Side-chain replacements in a minibinder against an actinomycete acyl carrier protein

The target is an acyl carrier protein from Actinomycetes. The site is a mostly helical surface with adjoining loops, where aromatic side chains lie among charged ones, many of them acidic. All structures and binding outcomes here are computed predictions, and none has been measured.

Target sequence: MTIRTEVRRFVDLGPLPSEDDNSEEGDAAFDSLEQALHAIERPINDAEAALLSGSFGADGCFGLAWTLLHLIETAPTHLPLTEPTASANPWIRRLWLRQQNALADS

Starting binder, 79 residues: SVRLLFRLLRRAARRALEEEEEKAQEALEEKGRGLSFEVRLEISIAIESFFYEMAKEADAILEEEKEKAEKAEEKKGGQ

In silico complex, binder last:
């Protein structure tokens, strides 16, 4: 499976910054990540979803974490397939829970 | 900064939308009419894209106003 350039660019900008980061560097990082995230056309493939799953940060990042989660959910495979550990990023657990609810809903 | 304001607005709007989506889905599911996960996902993505485009337009307007204000101060300070 191919990782598109725009997906790699977003991932390379690093994980989403914290909402508590008030520095100029954090502000610039948010702007770059927001632009890069919205440049990714849906749907994504499973390799891209796996790579993007590493980009969640410490919190919701002013809503960007939801956008990232929804982008990941466009992949054909509903990752993660197994319950995340207690130490996993809370957004990974949220992704898993939404997946379980979607399967029950079908 | 203006970008911080839009971040706070986005957070508030996302929170409000999340709450309304959950309430609507619960009501529809109780009656056997819930939207599929895929349809709800498409709706969520469309709303986020719309809000992002509006924020970009607002940011461009505010940057233009900031430049006008800076030029006005520069003229006064430059006499």

On the binder's first helix, Arg3, Arg7, Arg10 and Arg11 pair with target carboxylates, while Leu4 and Leu8 lie against the target's Phe62. On its second helix, Leu41, Ser44, Ile45 and Glu48 gather around the target's His70. Each candidate is made from the best design so far, and its replacements carry forward only if it ranks higher.

With R14W and E42D, the binder likely ranks below the starting design. Binder Arg14, on the first helix, has no steady target contact beforehand, while Glu42, on the second, forms a salt bridge with the target's Arg42. Aspartate keeps the charge but may be too short to bridge. The candidate cannot be placed reliably on the target, and either replacement could be responsible.

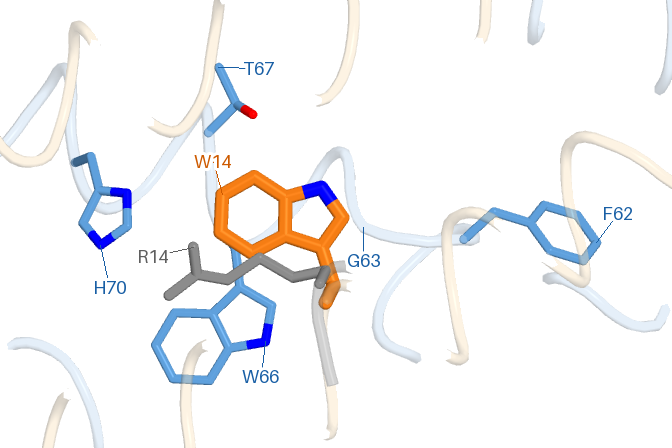
R14W, with the old side chain in gray, the new one in orange, and target residues including Phe62 and Trp66 in blue. Throughout, dashed lines are the polar contacts of just the one model drawn; a bond that most other predictions lack is treated as absent in the text.

The candidate with S44A and Y52R is predicted to bind less avidly than the starting design. On the binder's second helix, Ser44 touches the target's His70, and Tyr52 rests against target Glu34 and His38. The pair removes a small hydroxyl and an aromatic ring, and with no dependable complex to inspect, their effects cannot be separated.

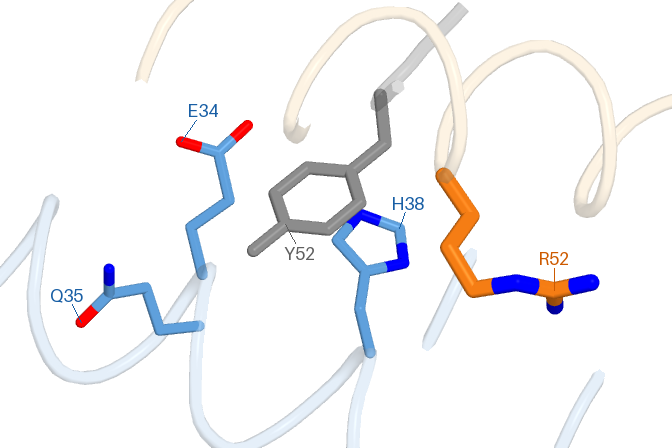
Y52R beside target Glu34, Gln35 and His38.

Next is E48L, and the result is a far looser predicted binder than the starting design. Binder Glu48 lies against target Thr67 and His70 and hydrogen-bonds to the histidine. Leucine has similar bulk but cannot accept that bond, which may be why the binder no longer finds a clear position.

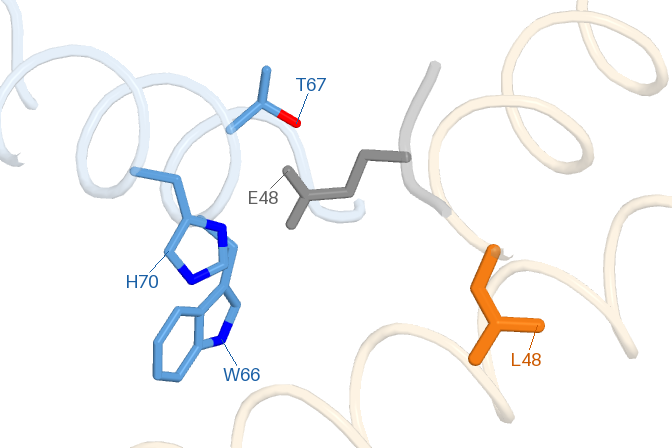
E48L laid onto the earlier pose, near target Trp66, Thr67 and His70.

L41P in the binder: likely a poorer binder than the starting design. Leu41 nestles among target His70, Glu73 and Thr74, whereas proline holds no steady contact and probably distorts the second helix. The binder shifts, losing Phe37's contacts with target Glu73 and Ala102, as well as the Glu42 salt bridge. New hydrogen bonds from its Arg10 and Glu18 apparently do not compensate.

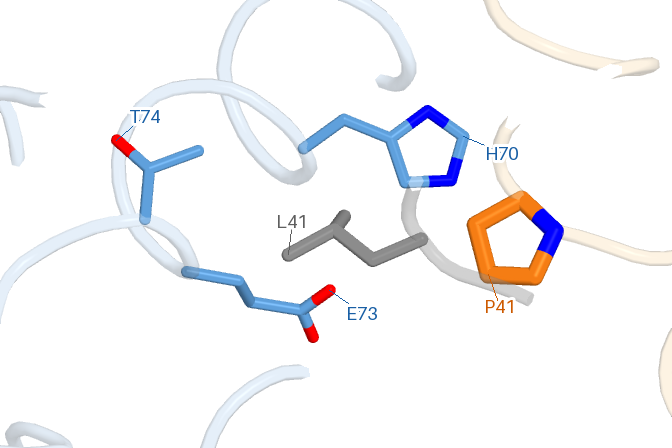
L41P with target His70, Glu73 and Thr74.

Given R14Y, the binder is predicted to underperform the starting design by a wide margin. The contacts do not explain this, since binder Arg14 has no steady partner to lose and the tyrosine candidate's placement is uncertain.

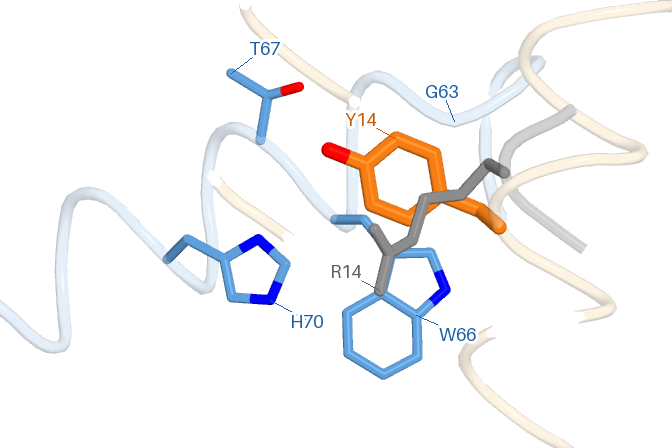
R14Y near target Gly63, Trp66, Thr67 and His70.

Between the starting design and the L41A candidate, the better predicted binder is the starting design, by far. Alanine suits a helix, yet no reliable complex emerges. This suggests that helix stability is not enough at binder position 41, and that leucine's reach toward target His70, Glu73 and Thr74 matters.

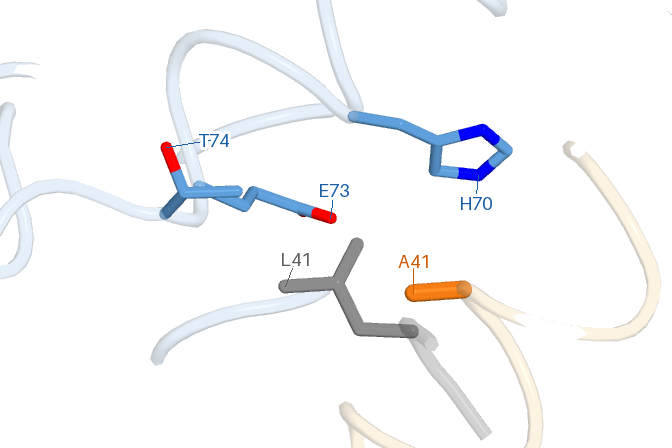
L41A laid onto the earlier pose, facing target His70, Glu73 and Thr74.

With A27E and R33K, the binder likely ranks far above the starting design. Binder position 27 is on the first helix and 33 is in the following loop, and neither holds a steady target contact before or after. An effect on the binder's own fold is possible, but the contacts offer no explanation, and neither replacement can be credited alone. Both carry forward.

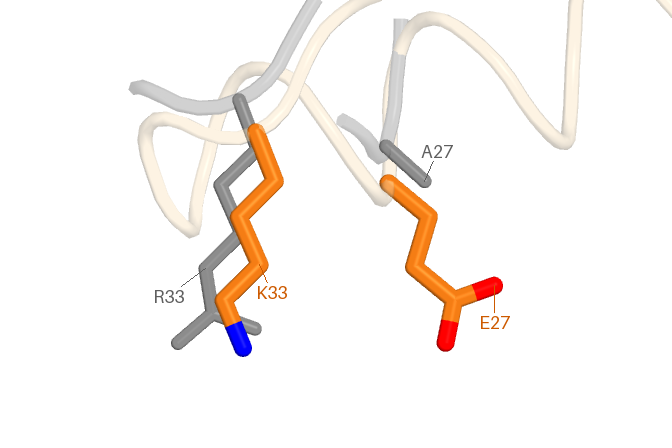
A27E and R33K, with no target residue close enough to draw.

The F37T candidate is expected to bind less avidly than the best design so far. Phe37, early in the binder's second helix, spans target Glu73 and Ala102. Threonine hydrogen-bonds to Glu73 but no longer reaches Ala102. As the binder shifts, its Leu41 leaves target Glu73 and Thr74, and its Ser44 leaves target His70, so the large ring probably helps seat this helix.

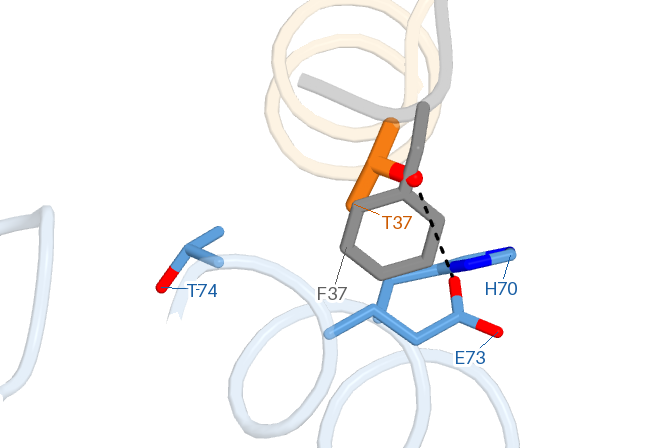
F37T near target His70, Glu73 and Thr74, with the old binder laid onto the new pose.

The next replacement is E48A, which gives a far looser binder in the prediction than the best design so far. Binder Glu48 now hydrogen-bonds to both target Thr67 and His70. Alanine can do neither, and its complex is unresolved. Since leucine fares similarly, the carboxylate seems to be what counts.

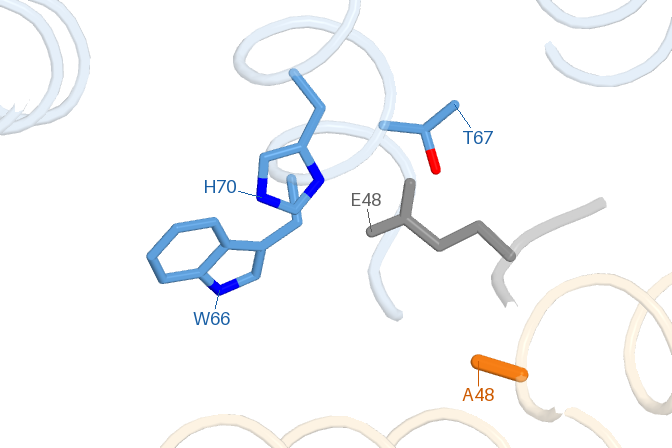
E48A laid onto the earlier pose, beside target Trp66, Thr67 and His70.

Y52R on its own: likely a much poorer binder than the best design so far. Arginine might look like a good partner for the target's Glu34, but no trustworthy arrangement results. The flat ring of binder Tyr52 presumably fits against target Glu34 and His38 better than a flexible, charged chain does.

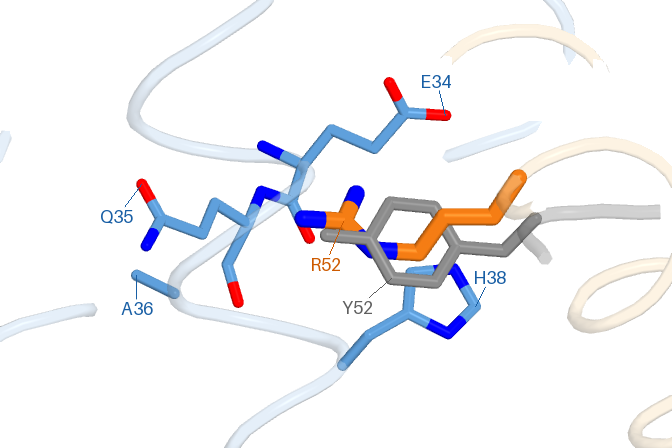
Y52R laid onto the earlier pose, with target Glu34, Gln35 and His38.

Carrying E42W and Y52N, the binder is predicted to fall far short of the best design so far. These replacements remove its salt bridge to target Arg42 and its ring against target Glu34 and His38, and the new contacts cannot be read with confidence. That fits a need for Tyr52, although the tryptophan may also contribute.

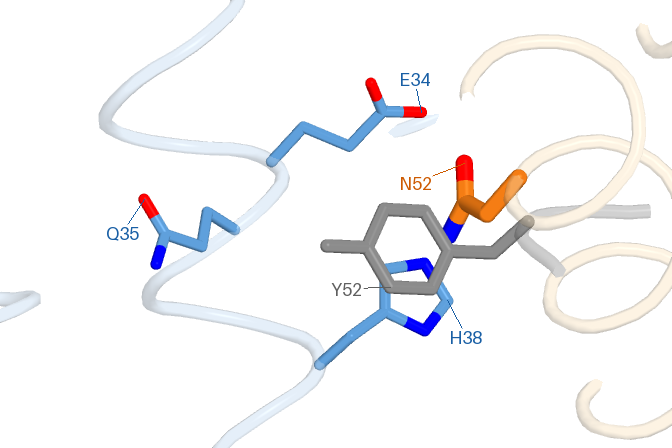
Y52N laid onto the earlier pose, near target Glu34, Gln35 and His38.

Of the best design so far and the candidate with R14A and E18L, neither is clearly the better predicted binder. Binder Arg14 by now leans on target Trp66, which binder Glu18, a turn along, only grazes. Ala14 loses that contact, while Leu18 meets target Gly63. The binder shifts, giving up a salt bridge from its Arg3 to target Asp31 and gaining one from its Arg11 to target Asp27. Gains and losses may cancel, and the pair is not kept.

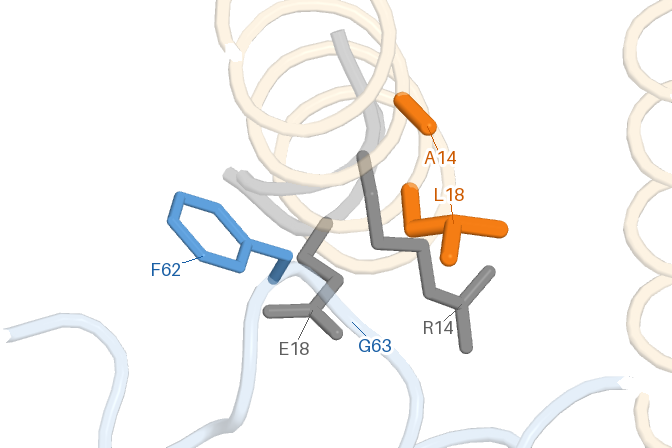
R14A and E18L near target Phe62 and Gly63, with the old binder laid onto the new pose.

With R14N, the binder likely ranks below the best design so far. Asparagine still touches target Trp66, and binder Arg10 gains hydrogen bonds to target His38 and Thr67, but binder Leu4 parts from target Phe62. Merely reaching Trp66 appears insufficient.

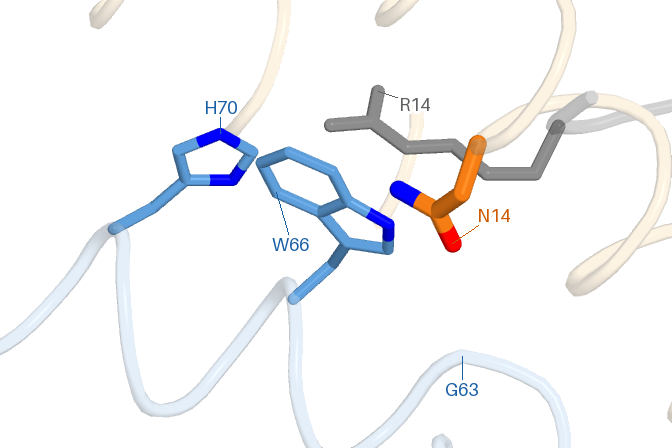
R14N with target Gly63, Trp66 and His70.

The R14F candidate is likely to bind far less avidly than the best design so far. The ring settles against target Gly63 and Trp66, and binder Glu18 gains a salt bridge to target Arg94. However, binder Leu4 and Leu8 both leave target Phe62, and binder Ile45 leaves target His70. A reasonable local fit seems to come at the expense of contacts on both helices.

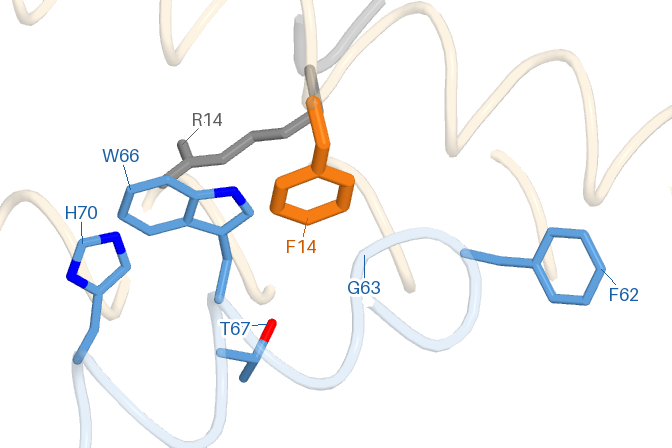
R14F among target Phe62, Gly63, Trp66 and His70.

Then come S36N and I45E, which together give a far looser modelled binder than the best design so far. Ser36, in the binder's loop, has no lasting target contact, whereas Ile45, on its second helix, lies against target Arg42 and His70. Glutamate could in principle pair with that arginine, but the candidate finds no settled position. Losing isoleucine's hydrophobic surface is a plausible cause, though the loop replacement may share the blame.

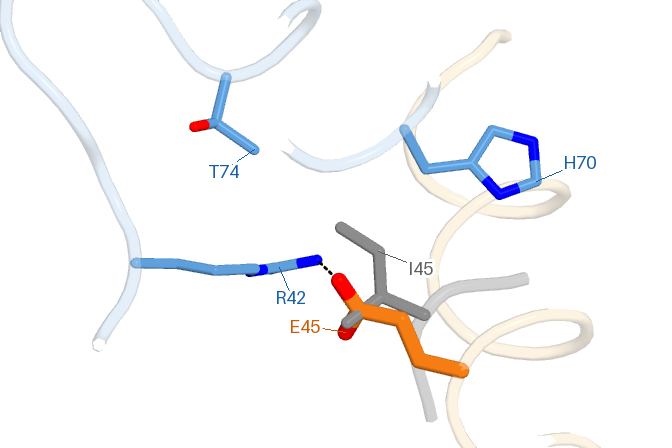
I45E near target Arg42, His70 and Thr74.

R14K in the binder: predicted to be a much poorer binder than the best design so far. Lysine keeps the charge but lacks the flat guanidinium group that lets arginine lie against rings such as target Trp66, and no convincing complex forms. Charge alone seems inadequate, though the tolerated pairing of Ala14 with Leu18 suggests that guanidinium is not indispensable either.

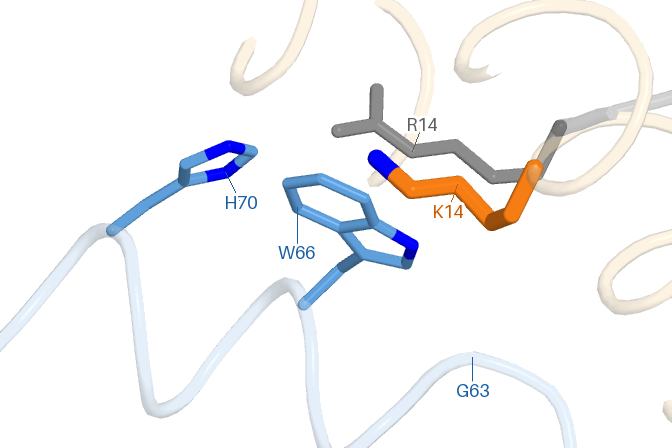
R14K beside target Gly63, Trp66 and His70.

Given L8Q, the binder is predicted to outperform the best design so far by a wide margin. Binder Leu8 rests on target Phe62, while the glutamine has no steady target partner. The binder shifts: its Leu4 also leaves Phe62, its Arg3 trades target Asp31 for Glu24, and its Arg7 leaves target Phe30 and hydrogen-bonds to the backbone of target Asn22 and Ser23. The benefit therefore looks indirect, as if removing the leucine lets the first helix settle where its arginines are better matched. L8Q carries forward.

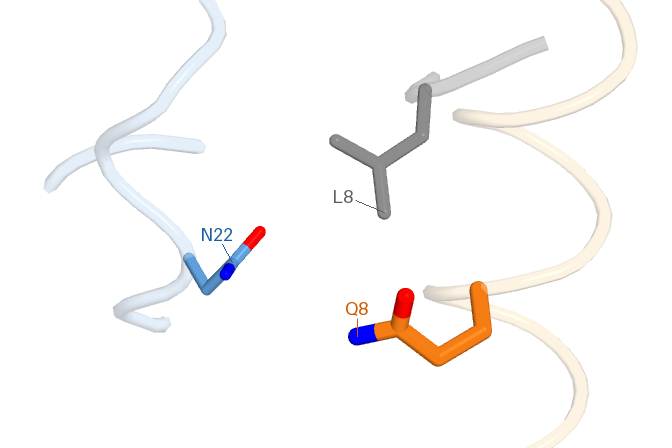
L8Q near target Asn22, with the old binder laid onto the new pose.

Between the best design so far and the V39E candidate, the better predicted binder is the candidate. Neither side chain at this spot on the binder's second helix holds a target contact. Elsewhere, binder Glu29 gains a hydrogen bond to target Asn101, and binder Phe37 meets target Glu73 and Gln99 while losing a backbone hydrogen bond to target Asp105. Binder Glu26 also loses its salt bridge to target Arg94. Glutamate suits a helix better than valine and may steady this one, although the contacts do not establish that. V39E is kept.

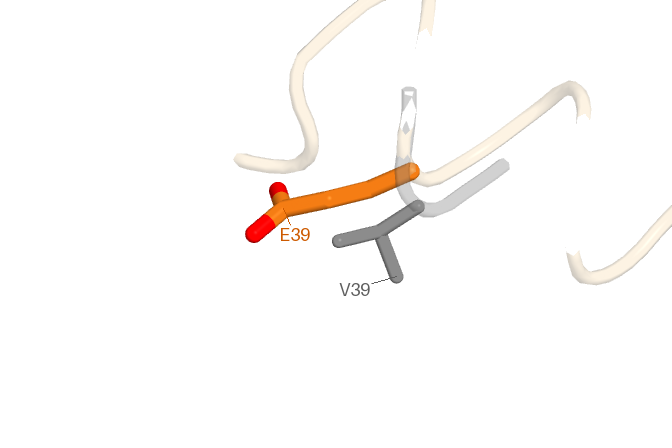
V39E, with no target residue near enough to show.

The best design overall carries L8Q, A27E, R33K and V39E. It is predicted to bind far better than the starting design, with a confidently modelled interface.

Final binder: SVRLLFRQLRRAARRALEEEEEKAQEELEEKGKGLSFEERLEISIAIESFFYEMAKEADAILEEEKEKAEKAEEKKGGQ

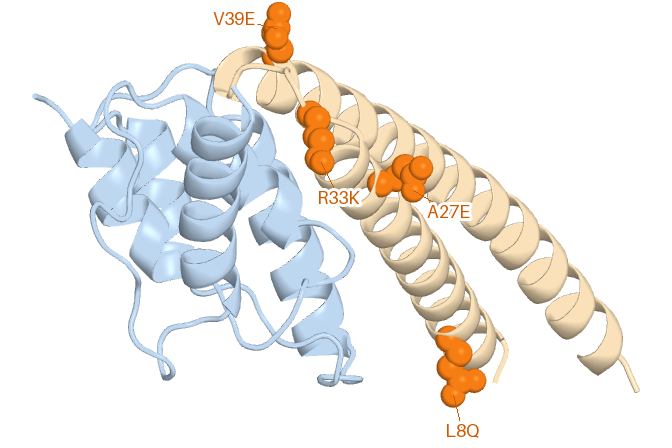
The final complex, with the target in pale blue, the binder in pale orange, and the side chains from L8Q, A27E, R33K and V39E as orange spheres.

On the binder's first helix, the predictions favor a row of arginines at 3, 7, 10, 11, 14 and 15, facing target Glu19, Glu24, Asp27, Asp31 and Glu34. Arg11, Arg14 and Arg15 also cover target Phe62, while binder Glu21, Glu22 and Gln25 lie against target Trp66. Position 8 does better with glutamine than leucine. At 14, tyrosine, phenylalanine, asparagine and lysine each rank below arginine, though all are tried before the shift that comes with L8Q.

On the second helix, the predictions favor a large ring at 37, leucine's bulk at 41 and probably a hydrophobic side chain at 45. They also favor a carboxylate at 48 to hydrogen-bond with target Thr67 and His70, and tyrosine at 52 against target Glu34 and His38. They argue against shrinking 37 or 41, placing proline at 41, making 48 nonpolar or trading the ring at 52 for a charge. None of the retained replacements holds a steady target contact itself, so the predictions favor keeping these anchors and looking for gains at the positions around them.